Biochemist: A tyrosine sits on a loop in the binding site of our target, the ribosomal silencing factor RsfS from Desulfobotulus. The starting design is a three-helix minibinder of 67 residues.

Target sequence: MYEDSEKSLIPFLEAACARKAENIVAMDLANLVSYADTFLVMSVNSTRQAKAVADHMRRKLKEVQIKPLGIDGVEEGQWVLMDYGDVVVHIFHEPVRSFYDLEGLWADAPRFAGELIATMAQKALESPDPEAEKEVFWEWEDDEAPEWEDEGEGDV

Starting binder: RRRRRRERREERRERRKGRKTKRQEYLAERLEEYLDRFIEFAKEEGKEDVVKNQIELLKEILEELKQ

The two are predicted to dock like this:
């Protein structure tokens, strides 16, 4: 039923799994809206990992001639939006994903590709990617440190 | 050719215009309520500028659902 749609996700999934994105969910929006056919939602454990997933995905998809219409949120790394037209990728730092509960909003969208996702995630765990150390090549060098020195979160 | 995806998306949307499902109407109501709360919270947290493009994506979907 979803065989062609699953095939179109393979390069996205390969890139996401290579940078250890977790809890990957593909939601079918084709019968709900025209905006996109698929929302591909995933989690990361740090904003640095969000940037690494986004950078790697952009690069790998370009190699297969898939270019985005727009990419947003990479600088902060809390909710990265990669709009590829038919597929829109959402990369969340995990606390942000739980807080906004985008999946609850789209509860009526069928999920698909679960076996493909599980298989590709397992393969990535068995074959660690040596390129992961290159994830620090973007413009965020030490001369522009983020303003996050405040650690007063109330529940220390 | 290079615009065929847009044409297919537009054709799909035109066909649906005359046949919105109850599921789509319900989704529009949920999305509108979700957006109101999301924007309010983003303002309270000082994050509105940070998530503005994500908000715009959801607004575009809402506009589509309301047409």
């Amino acid at each position: 039923m979803y065989e062609d749609s699953e095939k179109s996700l393979i390069p996205f999934l390969e890139a996401a799994c290579a940078r250890k994105a977790e809890n990957i969910v593909a939601m079918d929006l084709a019968n709900l809206v025209s905006y996109a056919d698929t929302f591909l939602v995933m989690s990361v454990n740090s904003t640095r990992q969000a940037k690494a997933v986004a950078d790697h995905m952009r690069r790998k998809l370009k190699e297969v001639q898939i270019k985005p219409l727009g990419i947003d949120g990479v600088e902060e790394g809390q909710w990265v939006l990669m709009d590829y037209g038919d597929v829109v990728v959402h990369i969340f730092h995990e606390p942000v994903r739980s807080f906004y509960d985008l999946e609850g909003l789209w509860a009526d969208a069928p999920r698909f590709a679960g076996e493909l996702i599980a298989t590709m995630a397992q393969k990535a765990l068995e074959s660690p990617d040596p390129e992961a150390e290159k994830e620090v090549f973007w413009e965020w060098e030490d001369d522009e440190a983020p303003e996050w020195e405040d650690e007063g979160e109330g529940d220390v | 050719r290079r615009r065929r995806r847009r044409e297919r998306r537009e054709e799909r949307r035109e066909r649906r215009k005359g046949r919105k499902t109850k599921r789509q109407e319900y989704l529009a109501e949920r999305l509108e309520e979700y957006l109101d709360r999301f924007i309010e919270f983003a303002k309270e947290e000082g994050k509105e500028d940070v998530v503005k493009n994500q908000i715009e994506l959801l607004k575009e979907i809402l506009e589509e659902l309301k047409q």

Structural biologist: That is the target's Tyr35, approached by the binder's first and third helices. All structures and outcomes here are computed, not measured. Each trial makes swaps in the binder and is compared with the parent sequence, the best design up to that point.

Biochemist: Phe41, on helix 2, rests against the target's Phe99. Is the Phe41Lys variant predicted to lose affinity?

Structural biologist: No, predicted affinity is preserved, and the parent stays. Lysine still lies against Phe99, and binder Glu45 joins it, while binder Tyr34 loses its packing with target Tyr100. Lysine's long carbon chain probably stands in for the ring.

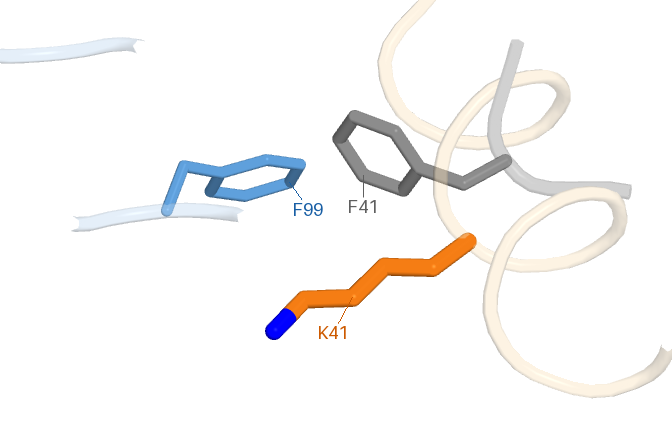
Phe41Lys beside target Phe99, with the old side chain gray, the new one orange and target residues blue. The close-ups each come from a single predicted structure, whose polar contacts are dashed; only those that persist from model to model count as bonds in the text.

Biochemist: Tyr34, on helix 2, touches target Tyr100 and Leu105 and hydrogen-bonds to the Tyr100 backbone. Glu64, on helix 3, contacts target Val33 and hydrogen-bonds to Ser34 and Tyr35. Will Tyr34Ala + Glu64Pro let the binder engage more strongly?

Structural biologist: No, far less strongly in the prediction, with no reliable placement on the target. Alanine removes the ring, and proline removes the carboxylate and may distort the helix. Either could be responsible.

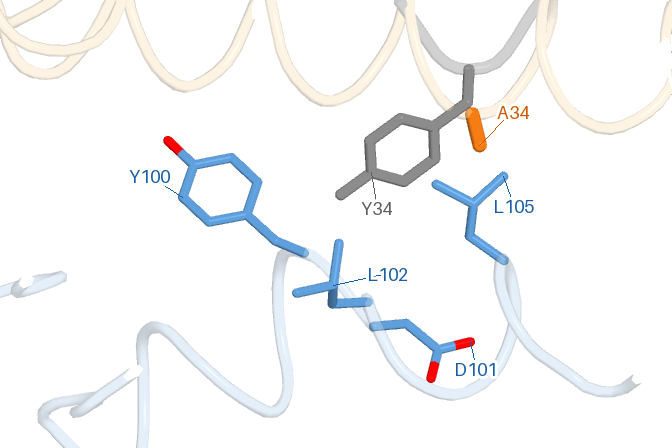
Tyr34Ala, laid onto the earlier pose, near target Tyr100 and Leu105.

Biochemist: Arg8, on helix 1, has no lasting target contact. Determine whether predicted binding rises after Arg8Leu.

Structural biologist: No, it stays flat, so the parent stands. Leucine meets target Leu69, and binder Arg5 and Arg12 pick up contacts, but these apparently add little.

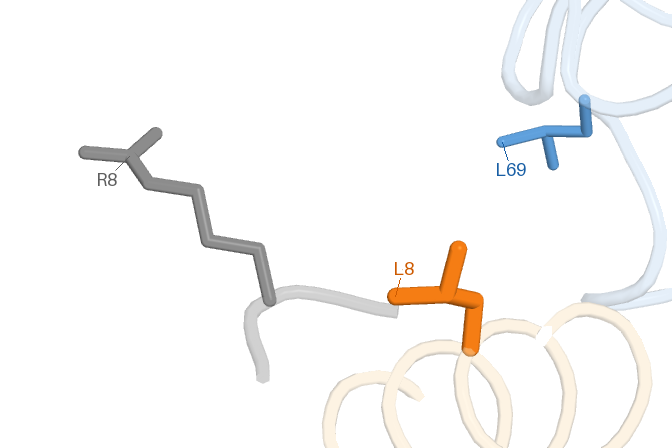
Arg8Leu near target Leu69, with the old binder laid onto the new pose.

Biochemist: Leu27, on helix 2, leans on target Trp106, and Leu57, on helix 3, on Tyr35 and Leu81. Would Leu27Met + Leu57Lys bind less well than the parent?

Structural biologist: Yes, far less well by prediction, and its position is uncertain. I suspect the charge that lysine brings into a hydrophobic patch, though neither swap is tested alone.

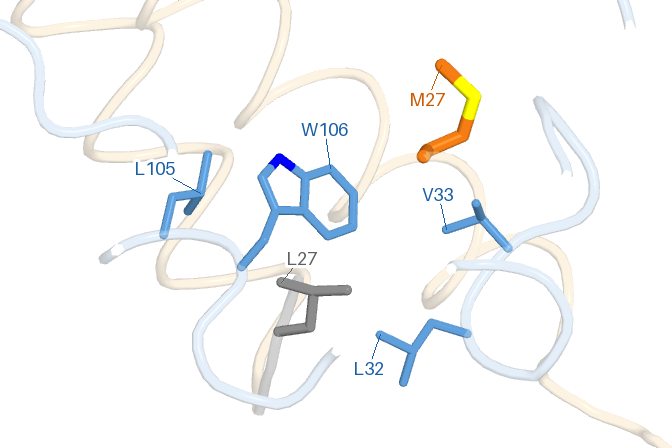
Leu27Met, laid onto the earlier pose, near target Leu105 and Trp106.

Biochemist: Leu31, on helix 2, touches target Leu105, beside Leu27 on Trp106, while Glu64 holds the Tyr35 loop. Does Leu27Arg + Leu31Gln + Glu64Gln lose affinity?

Structural biologist: Yes, much of the predicted affinity is lost, and no convincing complex emerges. Polar groups probably suit Leu105 and Trp106 poorly, but the missing charge at binder position 64 could also matter.

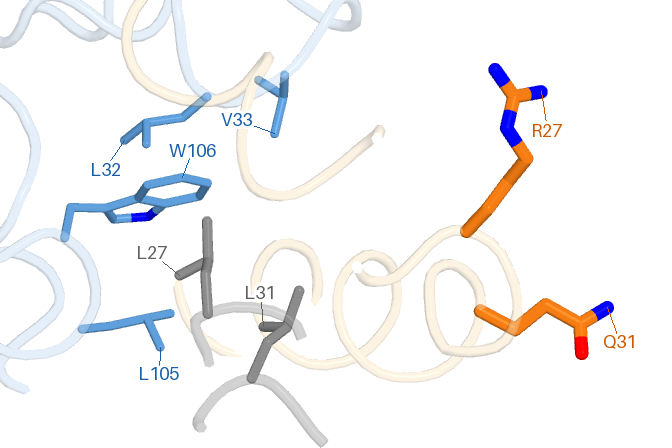
Leu27Arg + Leu31Gln, laid onto the earlier pose, near target Leu105 and Trp106.

Biochemist: On helix 2, Arg30 touches target Leu105 and forms a salt bridge with Asp108, and Phe38 meets Trp79 and Tyr100. Glu60, on helix 3, lies against Tyr35. Will Arg30Met + Phe38Trp + Glu60Val strengthen engagement?

Structural biologist: No, modelled binding is much weaker, without a trustworthy pose. Methionine cannot form the salt bridge, tryptophan may crowd its aromatic neighbours, and valine favors helices less. Their effects cannot be separated.

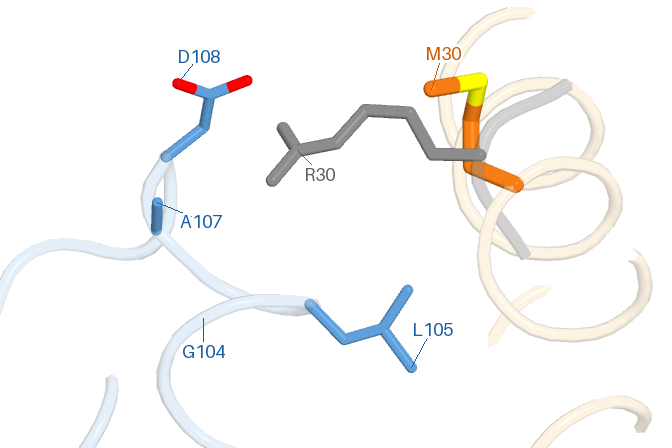
Arg30Met, laid onto the earlier pose, near target Leu105 and Asp108.

Biochemist: Arg1, at the binder's tip, has no stable contact. Arg12, on helix 1, pairs with target Asp37, and Phe41 rests on Phe99. Does predicted binding rise after Arg1Gly + Arg12Lys + Phe41Lys?

Structural biologist: Yes, it rises, and this becomes the parent sequence. Gly1 stays free and Lys12 keeps the salt bridge. Lys41 lies against Phe99 and now hydrogen-bonds to its backbone, with binder Glu45 alongside. Phe41Lys alone was neutral, so the gain seems to need at least one of the other swaps.

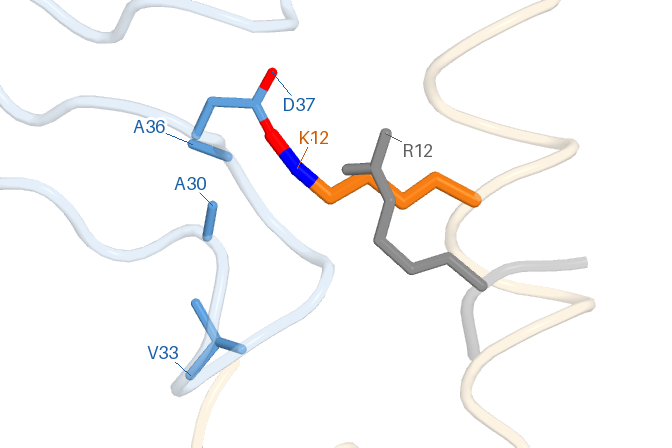
Arg12Lys near target Ala36 and Asp37.

Biochemist: Gln54, on helix 3, touches target Trp79 and Leu81 and hydrogen-bonds to the Trp79 backbone. Would Gln54Ile bind less well than the parent?

Structural biologist: No, it is expected to bind about as well, and is not kept. Isoleucine retains only the Trp79 packing, and binder Tyr34 loses its packing with Tyr100. Hydrophobic contact may offset the missing hydrogen bond.

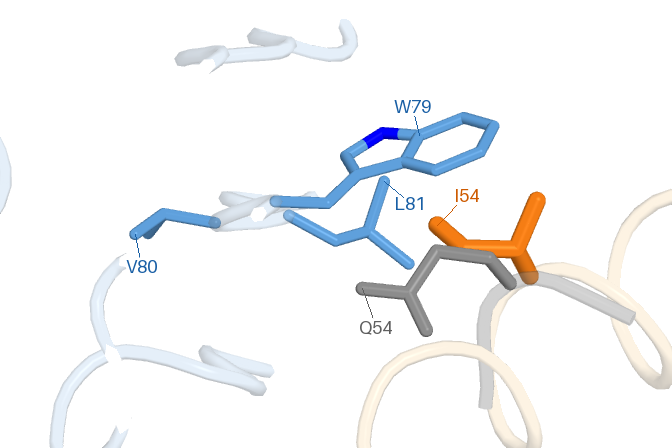
Gln54Ile near target Trp79 and Leu81.

Biochemist: Lys12 pairs with target Asp37, and Leu31 sits against Leu105. Does the Lys12His + Leu31Arg variant lose affinity?

Structural biologist: Yes, computed affinity drops sharply, and the binder finds no dependable placement. Histidine, shorter and mostly neutral, is a poor partner for aspartate, while arginine brings charge to a greasy surface. Both may contribute.

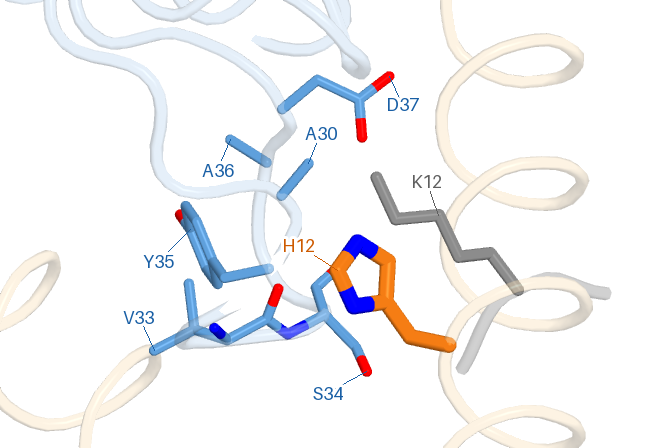
Lys12His, laid onto the earlier pose, near target Ala36 and Asp37.

Biochemist: Arg2, near the tip, holds nothing steadily, Lys12 pairs with target Asp37, and Leu57 touches Tyr35 and Leu81. Will Arg2Ser + Lys12Thr + Leu57Trp give stronger engagement?

Structural biologist: No, the prediction is far weaker, and the pose is too uncertain to read. Threonine cannot make the salt bridge, and tryptophan may be too bulky, but neither is isolated.

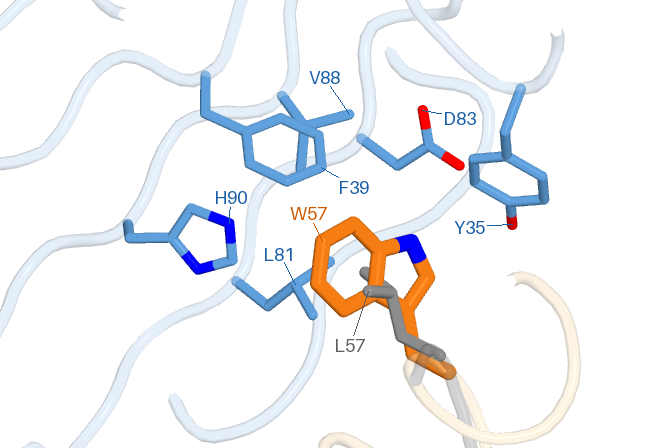
Leu57Trp among target Tyr35, Phe39, Leu81 and His90.

Biochemist: Arg23, on helix 2, now hydrogen-bonds to the backbone of target Asp108, and Glu64 grips Val33, Ser34 and Tyr35. Determine whether binding rises after Arg23Glu + Glu64Asp.

Structural biologist: No, predicted binding falls steeply. Glu23 only grazes target Leu32, and Asp64 only brushes Ser34 and Tyr35, with the hydrogen bonds gone. Aspartate is probably too short, and Glu23 may be repelled by Asp108.

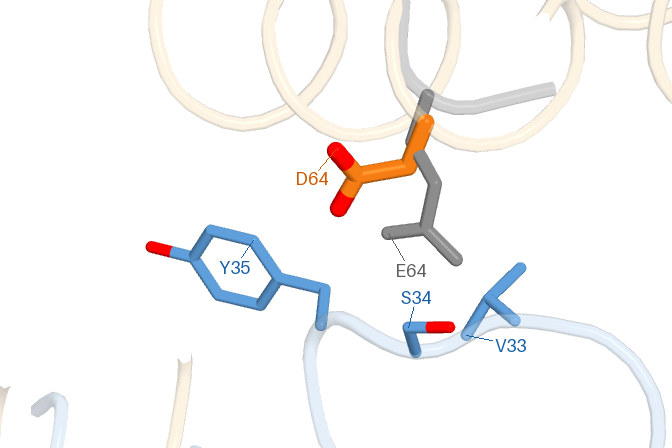
Glu64Asp beside target Val33, Ser34 and Tyr35.

Biochemist: Leu57 lies against target Tyr35 and Leu81. Would Leu57Met bind less well than the parent?

Structural biologist: No, it is predicted to bind better, and becomes the parent. Methionine keeps those contacts and also reaches His90, on a target strand. As a lone swap, it earns the credit. A flexible, uncharged chain seems to fill this hollow well, which would also fit the losses in the variants carrying lysine or tryptophan here.

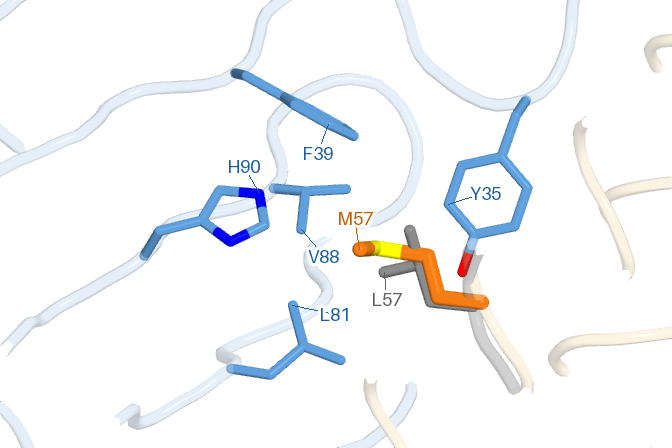
Leu57Met among target Tyr35, Leu81 and His90.

Biochemist: On helix 1, Arg8 has no regular partner and Arg13 skims target Ser34. Gln24, on helix 2, touches Leu32 and hydrogen-bonds to its backbone. Does Arg8Lys + Arg13Gln + Gln24Phe lose affinity?

Structural biologist: Yes, the predicted loss is large. Lys8 and Gln13 behave like their predecessors. Phe24 still touches Leu32 but cannot make the hydrogen bond, and binder Arg30 loses its bond to the target's Gly104 backbone. That makes Gln24Phe the leading suspect, without proving it.

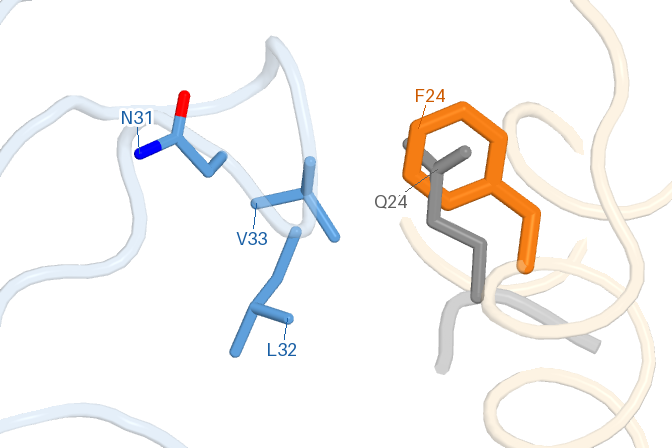
Gln24Phe near target Asn31, Leu32 and Val33.

Biochemist: Arg8 is still unengaged, and Lys47, on helix 3, now makes only glancing contact with target Tyr100. Will Arg8Leu + Lys47Met let the binder engage more strongly?

Structural biologist: Yes, more strongly in the model, so both swaps enter the parent. Leu8 has no consistent contact. Met47 settles against target Gln78, as does binder Val50, though Arg30 loses a hydrogen bond to the Leu105 backbone. Arg8Leu was neutral in an earlier parent, so the packing around Met47 is the likelier source.

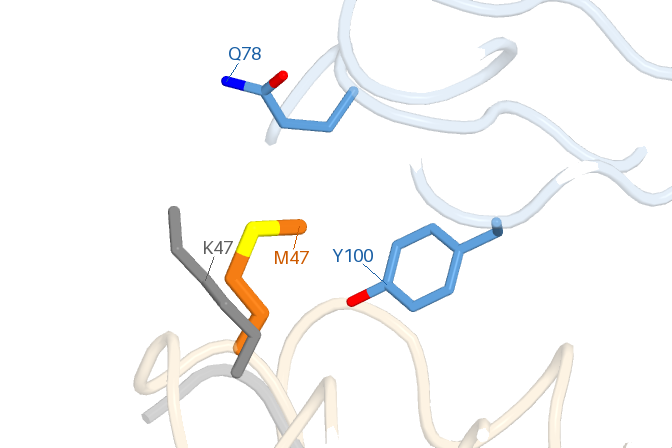
Lys47Met near target Gln78 and Tyr100.

Biochemist: Arg9, on helix 1, lies against target Tyr35, hydrogen-bonds to the Tyr35 and Gly85 backbones, and pairs with Asp83. Leu31 touches Leu105. Does predicted binding rise after Arg9Val + Leu31Val?

Structural biologist: No, it stays flat, and the parent is unchanged. Both valines make only faint contact, and binder Arg23 and Gln24 loosen their hold on target Leu32. However, binder Arg5 takes over packing and hydrogen bonding at Tyr35, and Leu8 meets Gly85, which may compensate.

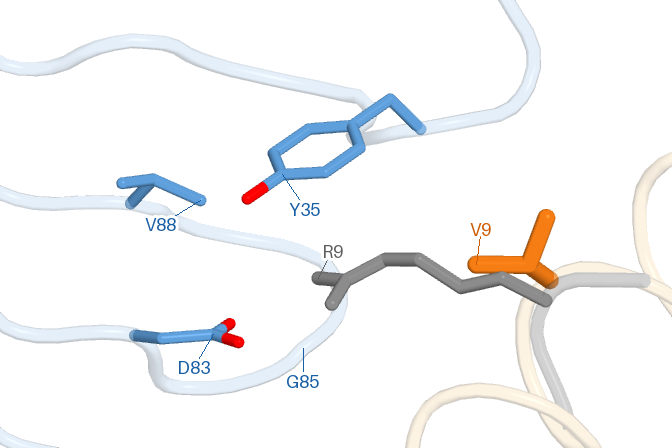
Arg9Val near target Tyr35, Asp83 and Gly85.

Biochemist: Arg4, before helix 1, and Arg6, within it, lack steady contacts, while Glu64 holds the Tyr35 loop. Would Arg4Glu + Arg6Leu + Glu64Asp bind less well than the parent?

Structural biologist: Yes, less well according to the prediction. Glu4 and Leu6 stay unengaged, and Asp64 again loses the hydrogen bonds to Ser34 and Tyr35. New contacts from binder Arg16, Arg30 and Ile61 do not make up the difference. The repeat points to aspartate's short reach, although Glu64Asp is never tested alone.

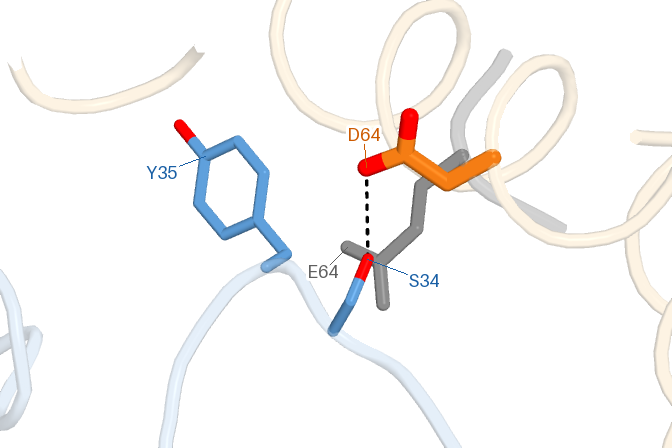
Glu64Asp beside target Ser34 and Tyr35, with the old binder laid onto the new pose.

Biochemist: Which design is best overall?

Structural biologist: The one carrying Arg1Gly + Arg8Leu + Arg12Lys + Phe41Lys + Lys47Met + Leu57Met. It is predicted to bind far better than the start, with a confidently modelled interface.

Final binder: GRRRRRELREEKRERRKGRKTKRQEYLAERLEEYLDRFIEKAKEEGMEDVVKNQIEMLKEILEELKQ

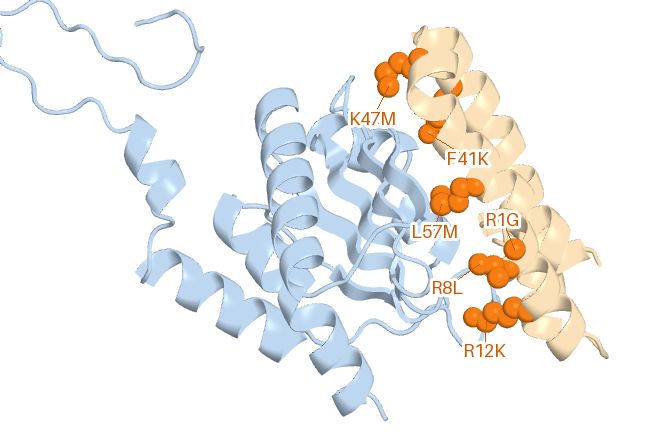
The final complex, with the target pale blue, the binder pale orange and side chains that differ from the start as orange spheres.

Biochemist: So what does this target want from a binder?

Structural biologist: The predictions favor a hydrophobic centre with polar anchors around it. On helix 3, that means flexible methionine at 57 against target Tyr35, Phe39, Leu81 and His90, probably methionine at 47 beside Gln78, and glutamate at 64, long enough to reach the Ser34 and Tyr35 backbone. On helix 2, they favor nonpolar residues at 27 and 31 against target Trp106 and Leu105, aromatics at 34 and 38 around Tyr100, glutamine at 24 for the Leu32 backbone, and arginine at 30 for Asp108. Binder positions 8, 9, 41 and 54 look more forgiving.

They disfavor charged or polar residues at binder positions 27 and 31, charge or great bulk at 57, and replacing Glu64. Losing the positive charge at 12 or 23 also looks risky. These warnings come from combined swaps, so each is less certain than the predicted benefit of Met57.